# An antibody Fv against a cyanobacterial plasmid stabilization protein

The binder covers a helix, the loop and short helix after it, and part of the neighbouring strands of a plasmid stabilization system protein from Cyanophyceae. This surface mixes nonpolar and charged side chains. All structures and effects of sequence changes described here are computed, not measured.

Target: MEVQFSKRAVRFLKKQDAKTADRIRQKILQLQSMLEVEGVIPFNELDIKKLKGQWDGYFRLRIGQIRVIFTVVAGEIEVLLIYDIDVRGSVYE

Starting binder: VH: EVQLVESGGGLVKPGGSLKLSCAASGFTFDIYQSSWVRQSPEKRLEWVAEVWFNGSKKYYPDTLTGRFTISRDNAKNTLYLEMTSLRSEDTAMYYCASRVSDEYYWGQGTLVTVSA VL: DIVMTQSPSSLAVSVGEKVTMSCRSSQSYSSGNFLGNFLAWFQQKPGQSPKMLIYWASRRASGVPDRFTGSGSGTDFTLTISSVQAEDLAVYYCKQLKFGGTFGGGTKLEIK

Folding the sequences together gives this model.
């Protein structure tokens, strides 16, 4: 299983210190592992929520103040956006 | 109330075909992995097909390859199992099941009997 | 394919007794950075569909009484009932939660 990152998601990760970026990568690896092994999204275990409205088909993984917006297409994880709720600029791009 | 209701079981001659259906209600079916599990008269449980929540991946035991096909229609909250080239050893109660990590729902089963 | 072996095949106990049953897998499976083992225990009472009791080897599913405890890791897993009740009469199955995982042969629990 592959994890695909948008250009915006890559930019966000590059702006983070190494410890924060590693936390985000480890959570995404946990998501990848559970999907590969069990074929289920670990909603409670990884603090994941299904989104609605214009985000229908997307999910949000929460890591403290960090949010990861992703979807699952063709058996792969696509990370669309990563943002910090305390940093307004990253949300509106 | 969570419900999974199987249908389409019955008596079939060897070599015949059946299509089972499972109607889901009372939960968000389209985020649950779903499967068909059968129980033989000897009470052994065997999974026979599994499918990802969005239908993108499907798995079958090697012993059933080419004979059984799982599919799902998330718009209709329905799971299907197409069975072909049926044999007497396929006689079992067929359960529909849906799961996420911490929840595992089962239907009441539909009986399939393969006999001459 | 992973083979799940359960023991004993059956046992009979009195109400209030402690029961322990085992499940062994032919191969271990765990994610290197993950929360636990991908093993579940199911209870099937006479005339009923199976019901999940334990997931990830040791986590109790919602509504399951705390007298049911799962333990173990790697290839060796145990289900314990600390004080058996009459309603615990059932067959207990283990299953690998891995996508495509198999069921054990079951342990039948009878009440004397």
């Amino acid at each position: 299983m592959e994890v695909q990152f948008s250009k915006r998601a890559v930019r966000f990760l590059k702006k983070q210190d190494a410890k924060t970026a590693d936390r985000i990568r480890q959570k995404i690896l946990q998501l990848q592992s559970m999907l590969e092994v069990e074929g289920v999204i670990p909603f409670n275990e990884l603090d994941i929520k299904k989104l609605k409205g214009q985000w229908d088909g997307y999910f949000r993984l929460r890591i403290g103040q960090i949010r990861v917006i992703f979807t699952v297409v063709a058996g792969e994880i696509e990370v669309l956006l990563i943002y910090d709720i305390d940093v307004r600029g990253s949300v509106y791009e | 109330e969570v419900q999974l209701v199987e249908s389409g079981g019955g008596l079939v001659k060897p070599g015949g075909s059946l299509k089972l259906s499972c109607a889901a209600s009372g939960f968000t079916f389209d985020i649950y992995q779903s499967s068909w599990v059968r129980q033989s008269p000897e009470k052994r449980l065997e999974w026979v097909a599994e499918v990802w929540f969005n239908g993108s991946k499907k798995y079958y035991p090697d012993t059933l390859t080419g004979r059984f096909t799982i599919s799902r229609d998330n718009a209709k909250n329905t799971l299907y199992l197409e069975m072909t080239s049926l044999r007497s050893e396929d006689t079992a109660m067929y359960y529909c099941a849906s799961r996420v990590s911490d929840e595992y729902y089962w239907g009441q089963g539909t009986l399939v009997t393969v006999s001459a | 394919d992973i083979v799940m072996t359960q023991s004993p095949s059956s046992l009979a106990v009195s109400v209030g007794e402690k029961v322990t049953m085992s499940c062994r897998s032919s191969q271990s499976y765990s994610s290197g950075n993950f929360l636990g083992n991908f093993l579940a225990w199911f209870q099937q009472k006479p005339g009923q569909s199976p019901k999940m009791l334990i997931y990830w080897a040791s986590r109790r599913a919602s509504g399951v009484p705390d007298r049911f405890t799962g333990s173990g890791s790697g290839t060796d897993f145990t289900l314990t009932i600390s004080s058996v009740q009459a309603e615990d009469l059932a067959v207990y199955y283990c299953k690998q939660l891995k996508f495509g995982g198999t069921f054990g042969g079951g342990t039948k629990l009878e009440i004397k």

H: and L: mark heavy- and light-chain residues; target residues have no prefix. Numbering is sequential along each chain. Each mutant is compared with the parent, the best design so far.

## The helix end and the nonpolar patch beside it

Mutant 1 has F to Y at position L:38 and F to L at position L:99. In which direction does predicted affinity shift?

Result: Upward, and this becomes the parent. L:L99 keeps the backbone hydrogen bond to V37 and now packs against V37 as well as E38, while L:Y38 touches only E38, giving up V37. Leucine may fit the helix end better, but heavy-chain contacts also shift, and neither replacement is isolated.

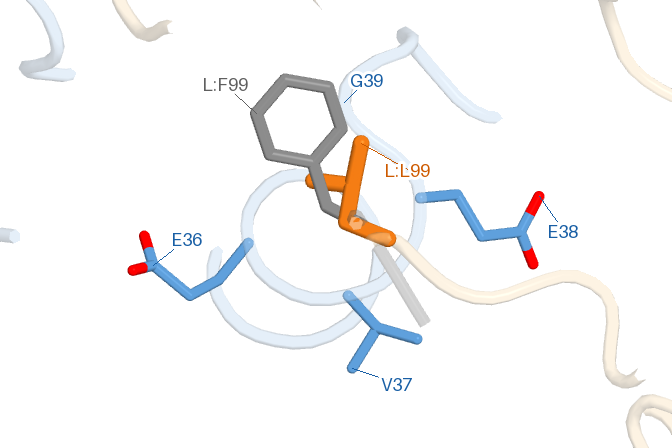
F to L at position L:99 near target E36–G39, with the old side chain gray, the new one orange and target residues blue. Each close-up shows one of several predicted models, with close polar atoms joined by dashes; only those that persist from model to model count as bonds in the text.

Are F to G at position H:53 and S to G at position H:101 expected to enhance or reduce affinity?

Result: Mutant 2 is expected to reduce it greatly. In the parent, H:F53 rests on L35, I41 and V72, and H:S101 hydrogen-bonds to E45. Glycine offers neither ring nor hydroxyl, and no reliable binding arrangement emerges.

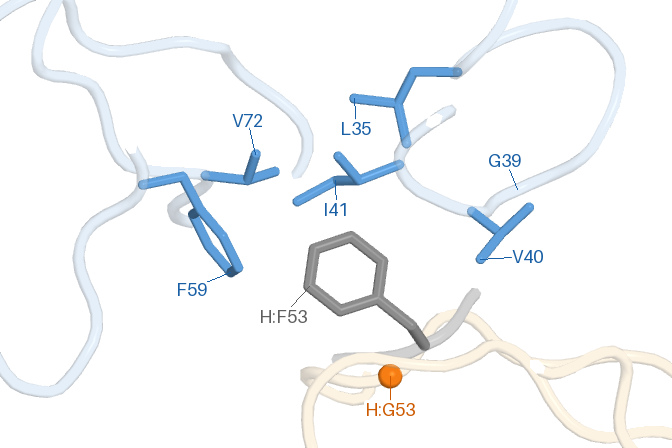
F to G at position H:53, overlaid on the parent's pose, near L35, I41, F59 and V72.

Would you expect F to I at position H:53 with S to H at position H:56 to destabilise the complex?

Result: Yes, mutant 3 is predicted to be far less stable. Its placement is uncertain, but isoleucine, though nonpolar, may not reach across the ring's patch. Histidine may also crowd A74 and G75, where serine hydrogen-bonds to the backbone.

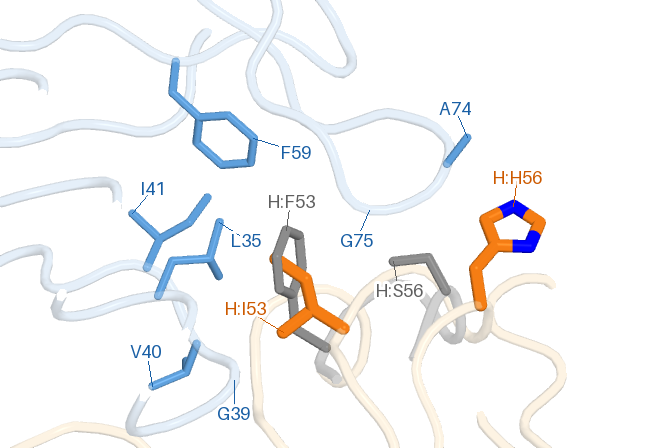
F to I at position H:53 and S to H at position H:56, overlaid on the parent's pose, near I41, F59, A74 and G75.

Do F to S at position H:53 and R to H at position H:99 make the binder less effective?

Result: Yes, mutant 4 is predicted to be much less effective, and it cannot be placed reliably. Serine is too small and polar to cover the nonpolar patch. Histidine, short and mostly uncharged, is unlikely to reproduce arginine's salt bridge to E38.

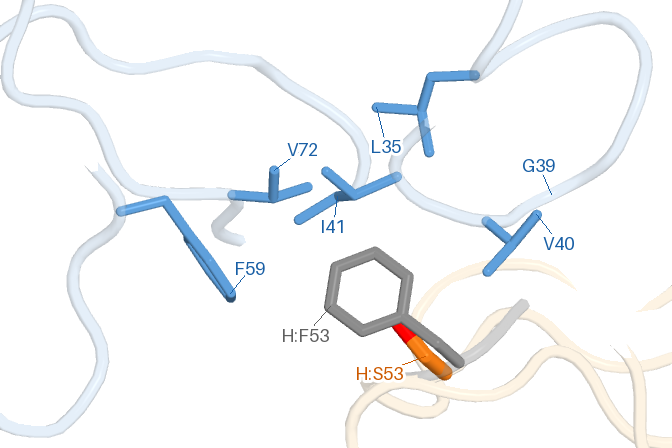
F to S at position H:53, overlaid on the parent's pose, near L35, I41, F59 and V72.

## The central loop and its flanks

Does Q to L at position H:33 help or hurt?

Result: It helps predicted binding, and mutant 5 becomes the parent. Glutamine lies against G39 without a hydrogen bond to the target, whereas leucine packs on V40. H:R99 and L:K98 gain contacts with V40 and V37, although H:W52 and H:F53 lose some. This lone replacement suggests that the loop prefers a nonpolar neighbour.

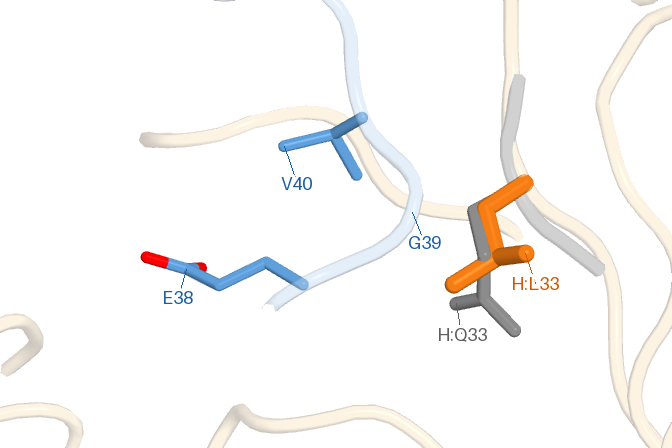
Q to L at position H:33, near E38, G39 and V40.

Should mutant 6, with W to Q at position H:52 and F to S at position L:34, bind worse than the parent?

Result: Yes, far worse by prediction. H:W52 covers M1, V72 and G75, while L:F34 covers Q30, M34 and E45. Smaller polar groups probably leave both surfaces poorly packed, though the model settles on no dependable pose.

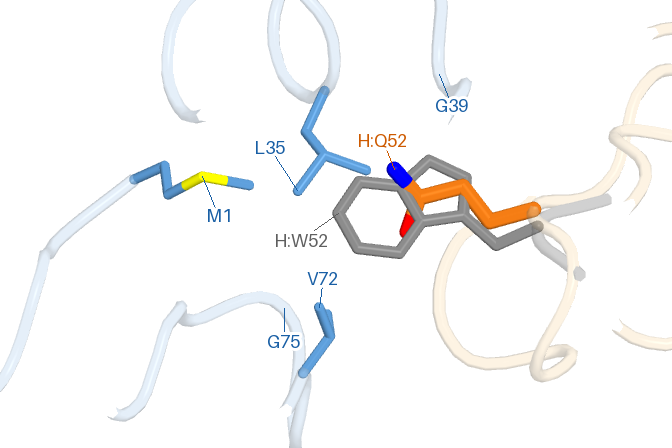
W to Q at position H:52, overlaid on the parent's pose, near M1, L35, V72 and G75.

Mutant 7 has N to D at position L:33 and L to K at position L:97. Which way does predicted affinity move?

Result: Sharply downward. Aspartate loses asparagine's hydrogen bond to target S33, while lysine, like leucine, only grazes E38 and forms no salt bridge. The L:W56 hydrogen bond to E38 and two contacts with V40 also vanish. The added charges may unsettle their surroundings.

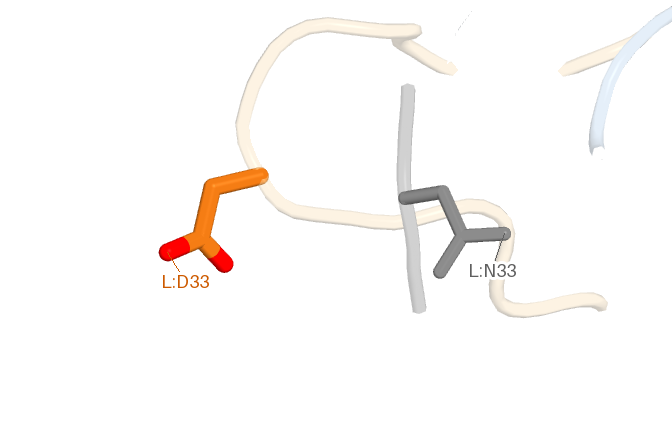
N to D at position L:33, with the parent overlaid on the mutant's pose and no target residue near enough to draw.

## The charged side chains and their neighbours

Are I to L at position H:31 and D to S at position H:102 expected to enhance or reduce affinity?

Result: They are expected to enhance it, and mutant 8 becomes the parent. Leucine keeps F43 and K50 and also reaches F59. Serine gives up a hydrogen bond to N44 but removes a negative charge near E45. Wider packing, less repulsion or both could account for the gain.

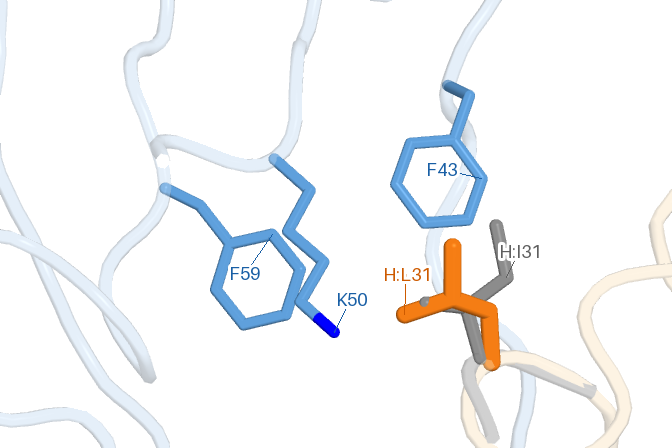
I to L at position H:31, near F43, K50 and F59.

Would you expect R to A at position H:99 with N to D at position L:33 to destabilise the complex?

Result: Yes, mutant 9 is likely destabilised severely, and its pose is unreliable. Alanine cannot supply arginine's salt bridge to E38 or match its reach to V40. L:N33 only brushes S33 in this parent, but its replacement also appears in mutant 7, so it may share the blame.

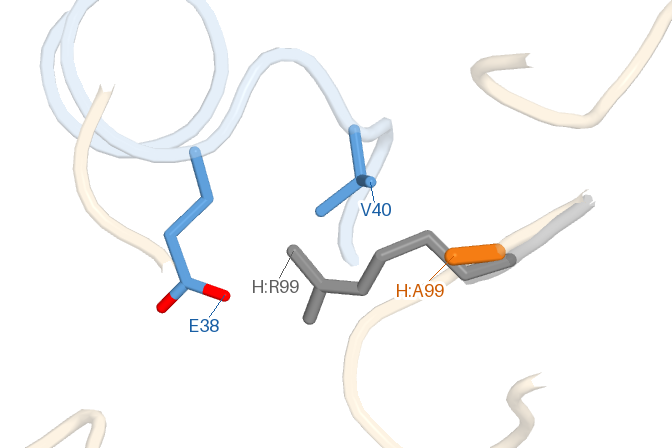
R to A at position H:99, overlaid on the parent's pose, near E38 and V40.

Do L to I at position H:31 and Y to R at position L:38 make the binder less effective?

Result: Yes, mutant 10 is predicted to be far less effective and has no trustworthy placement. Isoleucine probably surrenders F59, but earlier parents tolerate it. That points toward arginine, which removes the ring lying on V37 and E38. An opposite charge nearby does not guarantee a salt bridge.

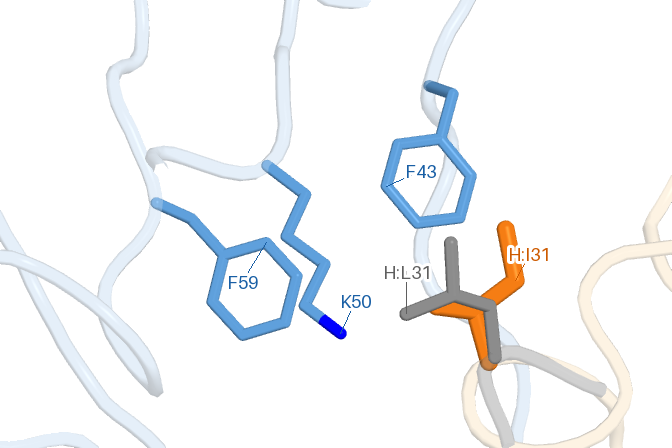
L to I at position H:31, overlaid on the parent's pose, near F43, K50 and F59.

## The helix end and the strand-side loop

Do W to L at position H:52 and L to Y at position L:99 help or hurt?

Result: Mutant 11 hurts predicted binding greatly. H:L52 touches only G39, abandoning M1, L35, V72 and G75. L:Y99 keeps the backbone hydrogen bond but stops packing on V37 and E38. New heavy-chain hydrogen bonds to E38 apparently cannot offset the lost packing.

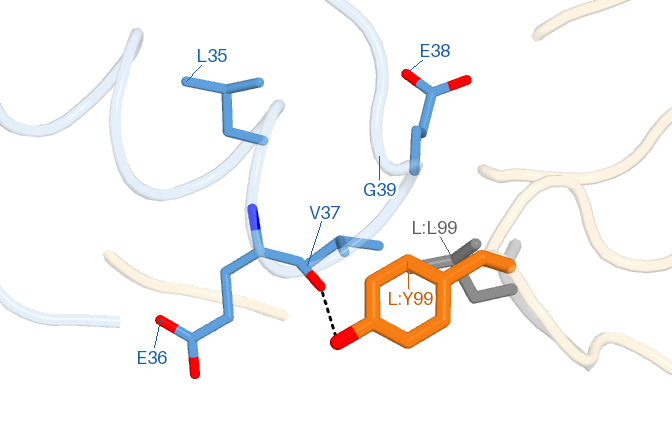
L to Y at position L:99, near L35–G39.

Should mutant 12, with K to L at position L:98 and L to I at position L:99, bind worse than the parent?

Result: Yes, it is predicted to bind worse. L:L98 meets V37 as lysine does. L:I99 keeps the backbone hydrogen bond but loses its packing on V37, and H:S101 loses its bond to E45. Branching close to the backbone may fit less well here, though removing lysine's charge could also matter.

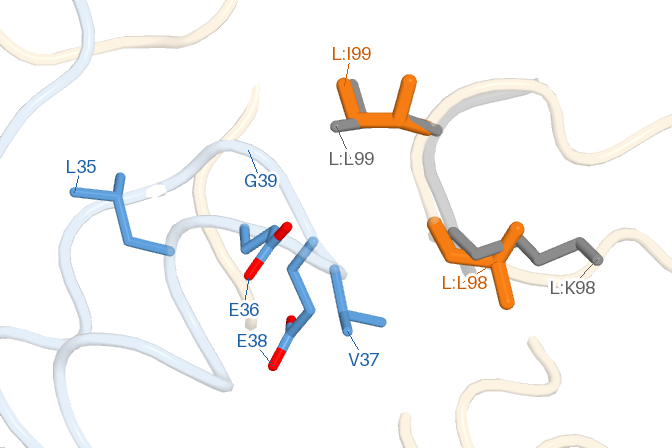
K to L at position L:98 and L to I at position L:99, near L35–G39.

Mutant 13 has S to D at position H:56 and Y to L at position L:29. In which direction does predicted affinity shift?

Result: Upward, making this the parent. Serine by now only skims G75, whereas aspartate packs against A74 and G75 and hydrogen-bonds to the backbone of both. Carboxylates are good partners for exposed backbone NH groups. Neither residue at L:29 holds a steady contact, so aspartate is the likelier contributor, though it is not tested alone.

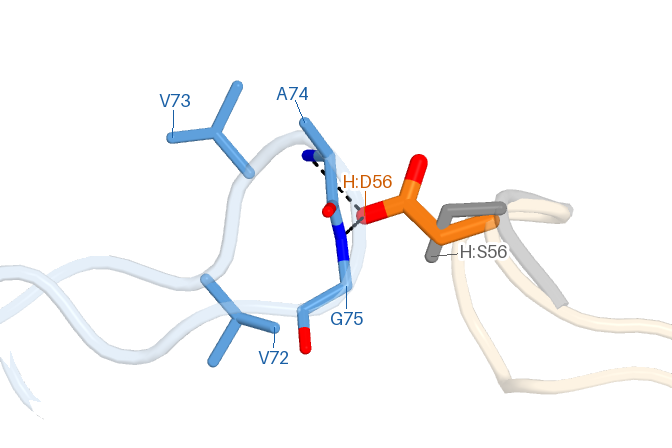
S to D at position H:56, near V72–G75.

Are L to M at position H:33 and L to H at position L:99 expected to enhance or reduce affinity?

Result: Mutant 14 is expected to reduce it strongly. Methionine keeps G39 but loses V40. Histidine only grazes E36 and V37, and the backbone hydrogen bond to V37 disappears. Both leucines seem to fit their sites more closely.

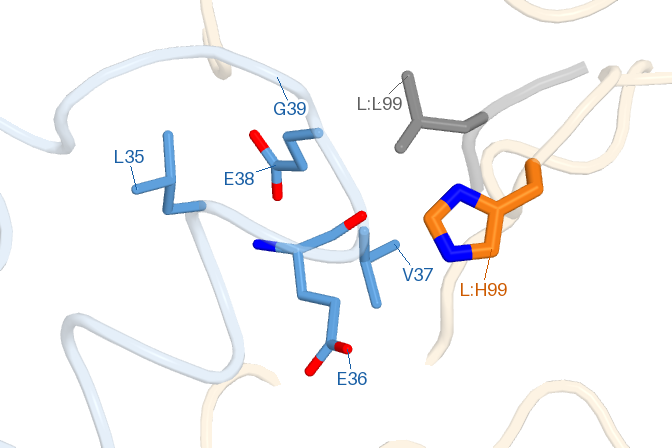
L to H at position L:99, near L35–G39.

Would you expect W to G at position H:52 to destabilise the complex?

Result: Yes, mutant 15 is predicted to be drastically less stable, with no credible pose. Glycine removes the ring spanning M1, L35, V72 and G75. As the only replacement, it directly supports the importance of H:W52.

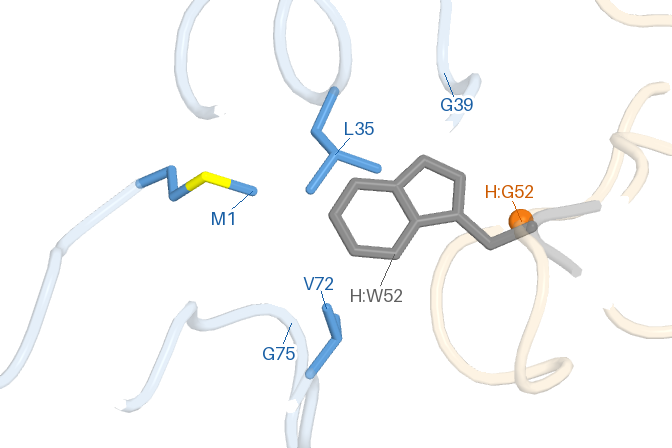
W to G at position H:52, overlaid on the parent's pose, near M1, L35, V72 and G75.

## What the target wants

The best design is mutant 13, which also carries the replacements of mutants 1, 5 and 8. It is predicted to bind far better than the starting binder, with a confidently modelled interface.

Final binder: VH: EVQLVESGGGLVKPGGSLKLSCAASGFTFDLYLSSWVRQSPEKRLEWVAEVWFNGDKKYYPDTLTGRFTISRDNAKNTLYLEMTSLRSEDTAMYYCASRVSSEYYWGQGTLVTVSA VL: DIVMTQSPSSLAVSVGEKVTMSCRSSQSLSSGNFLGNYLAWFQQKPGQSPKMLIYWASRRASGVPDRFTGSGSGTDFTLTISSVQAEDLAVYYCKQLKLGGTFGGGTKLEIK

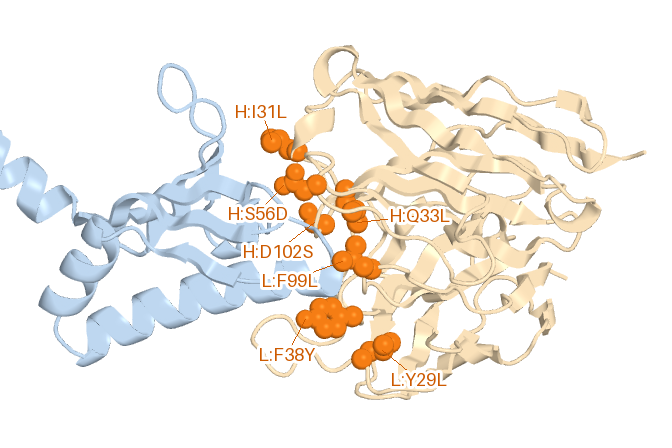
The final complex, with the target pale blue, the binder pale orange and side chains that differ from the start as orange spheres.

The predictions favor large aromatic side chains on the nonpolar patch: H:W52 over M1, L35, V72 and G75, and H:F53 over I41, F59 and V72. They favor leucine at H:33 against V40, at H:31 against F43 and F59, and at L:99, whose backbone also bonds to V37. Rings at L:34, L:38 and L:56 cover the helix from M34 to E38.

Around this packing, the best design pairs H:R99 with E38, H:D30 with K50, H:S101 with E45, and H:D56 with the A74–G75 backbone.

The predictions disfavor shrinking the aromatic residues, removing H:R99, placing an acid near E45, and adding charges at L:33, L:38 or L:97. Even similar nonpolar substitutes for the leucines appear risky. Most of these preferences come from paired replacements, so the clearest evidence is for H:W52 and H:L33.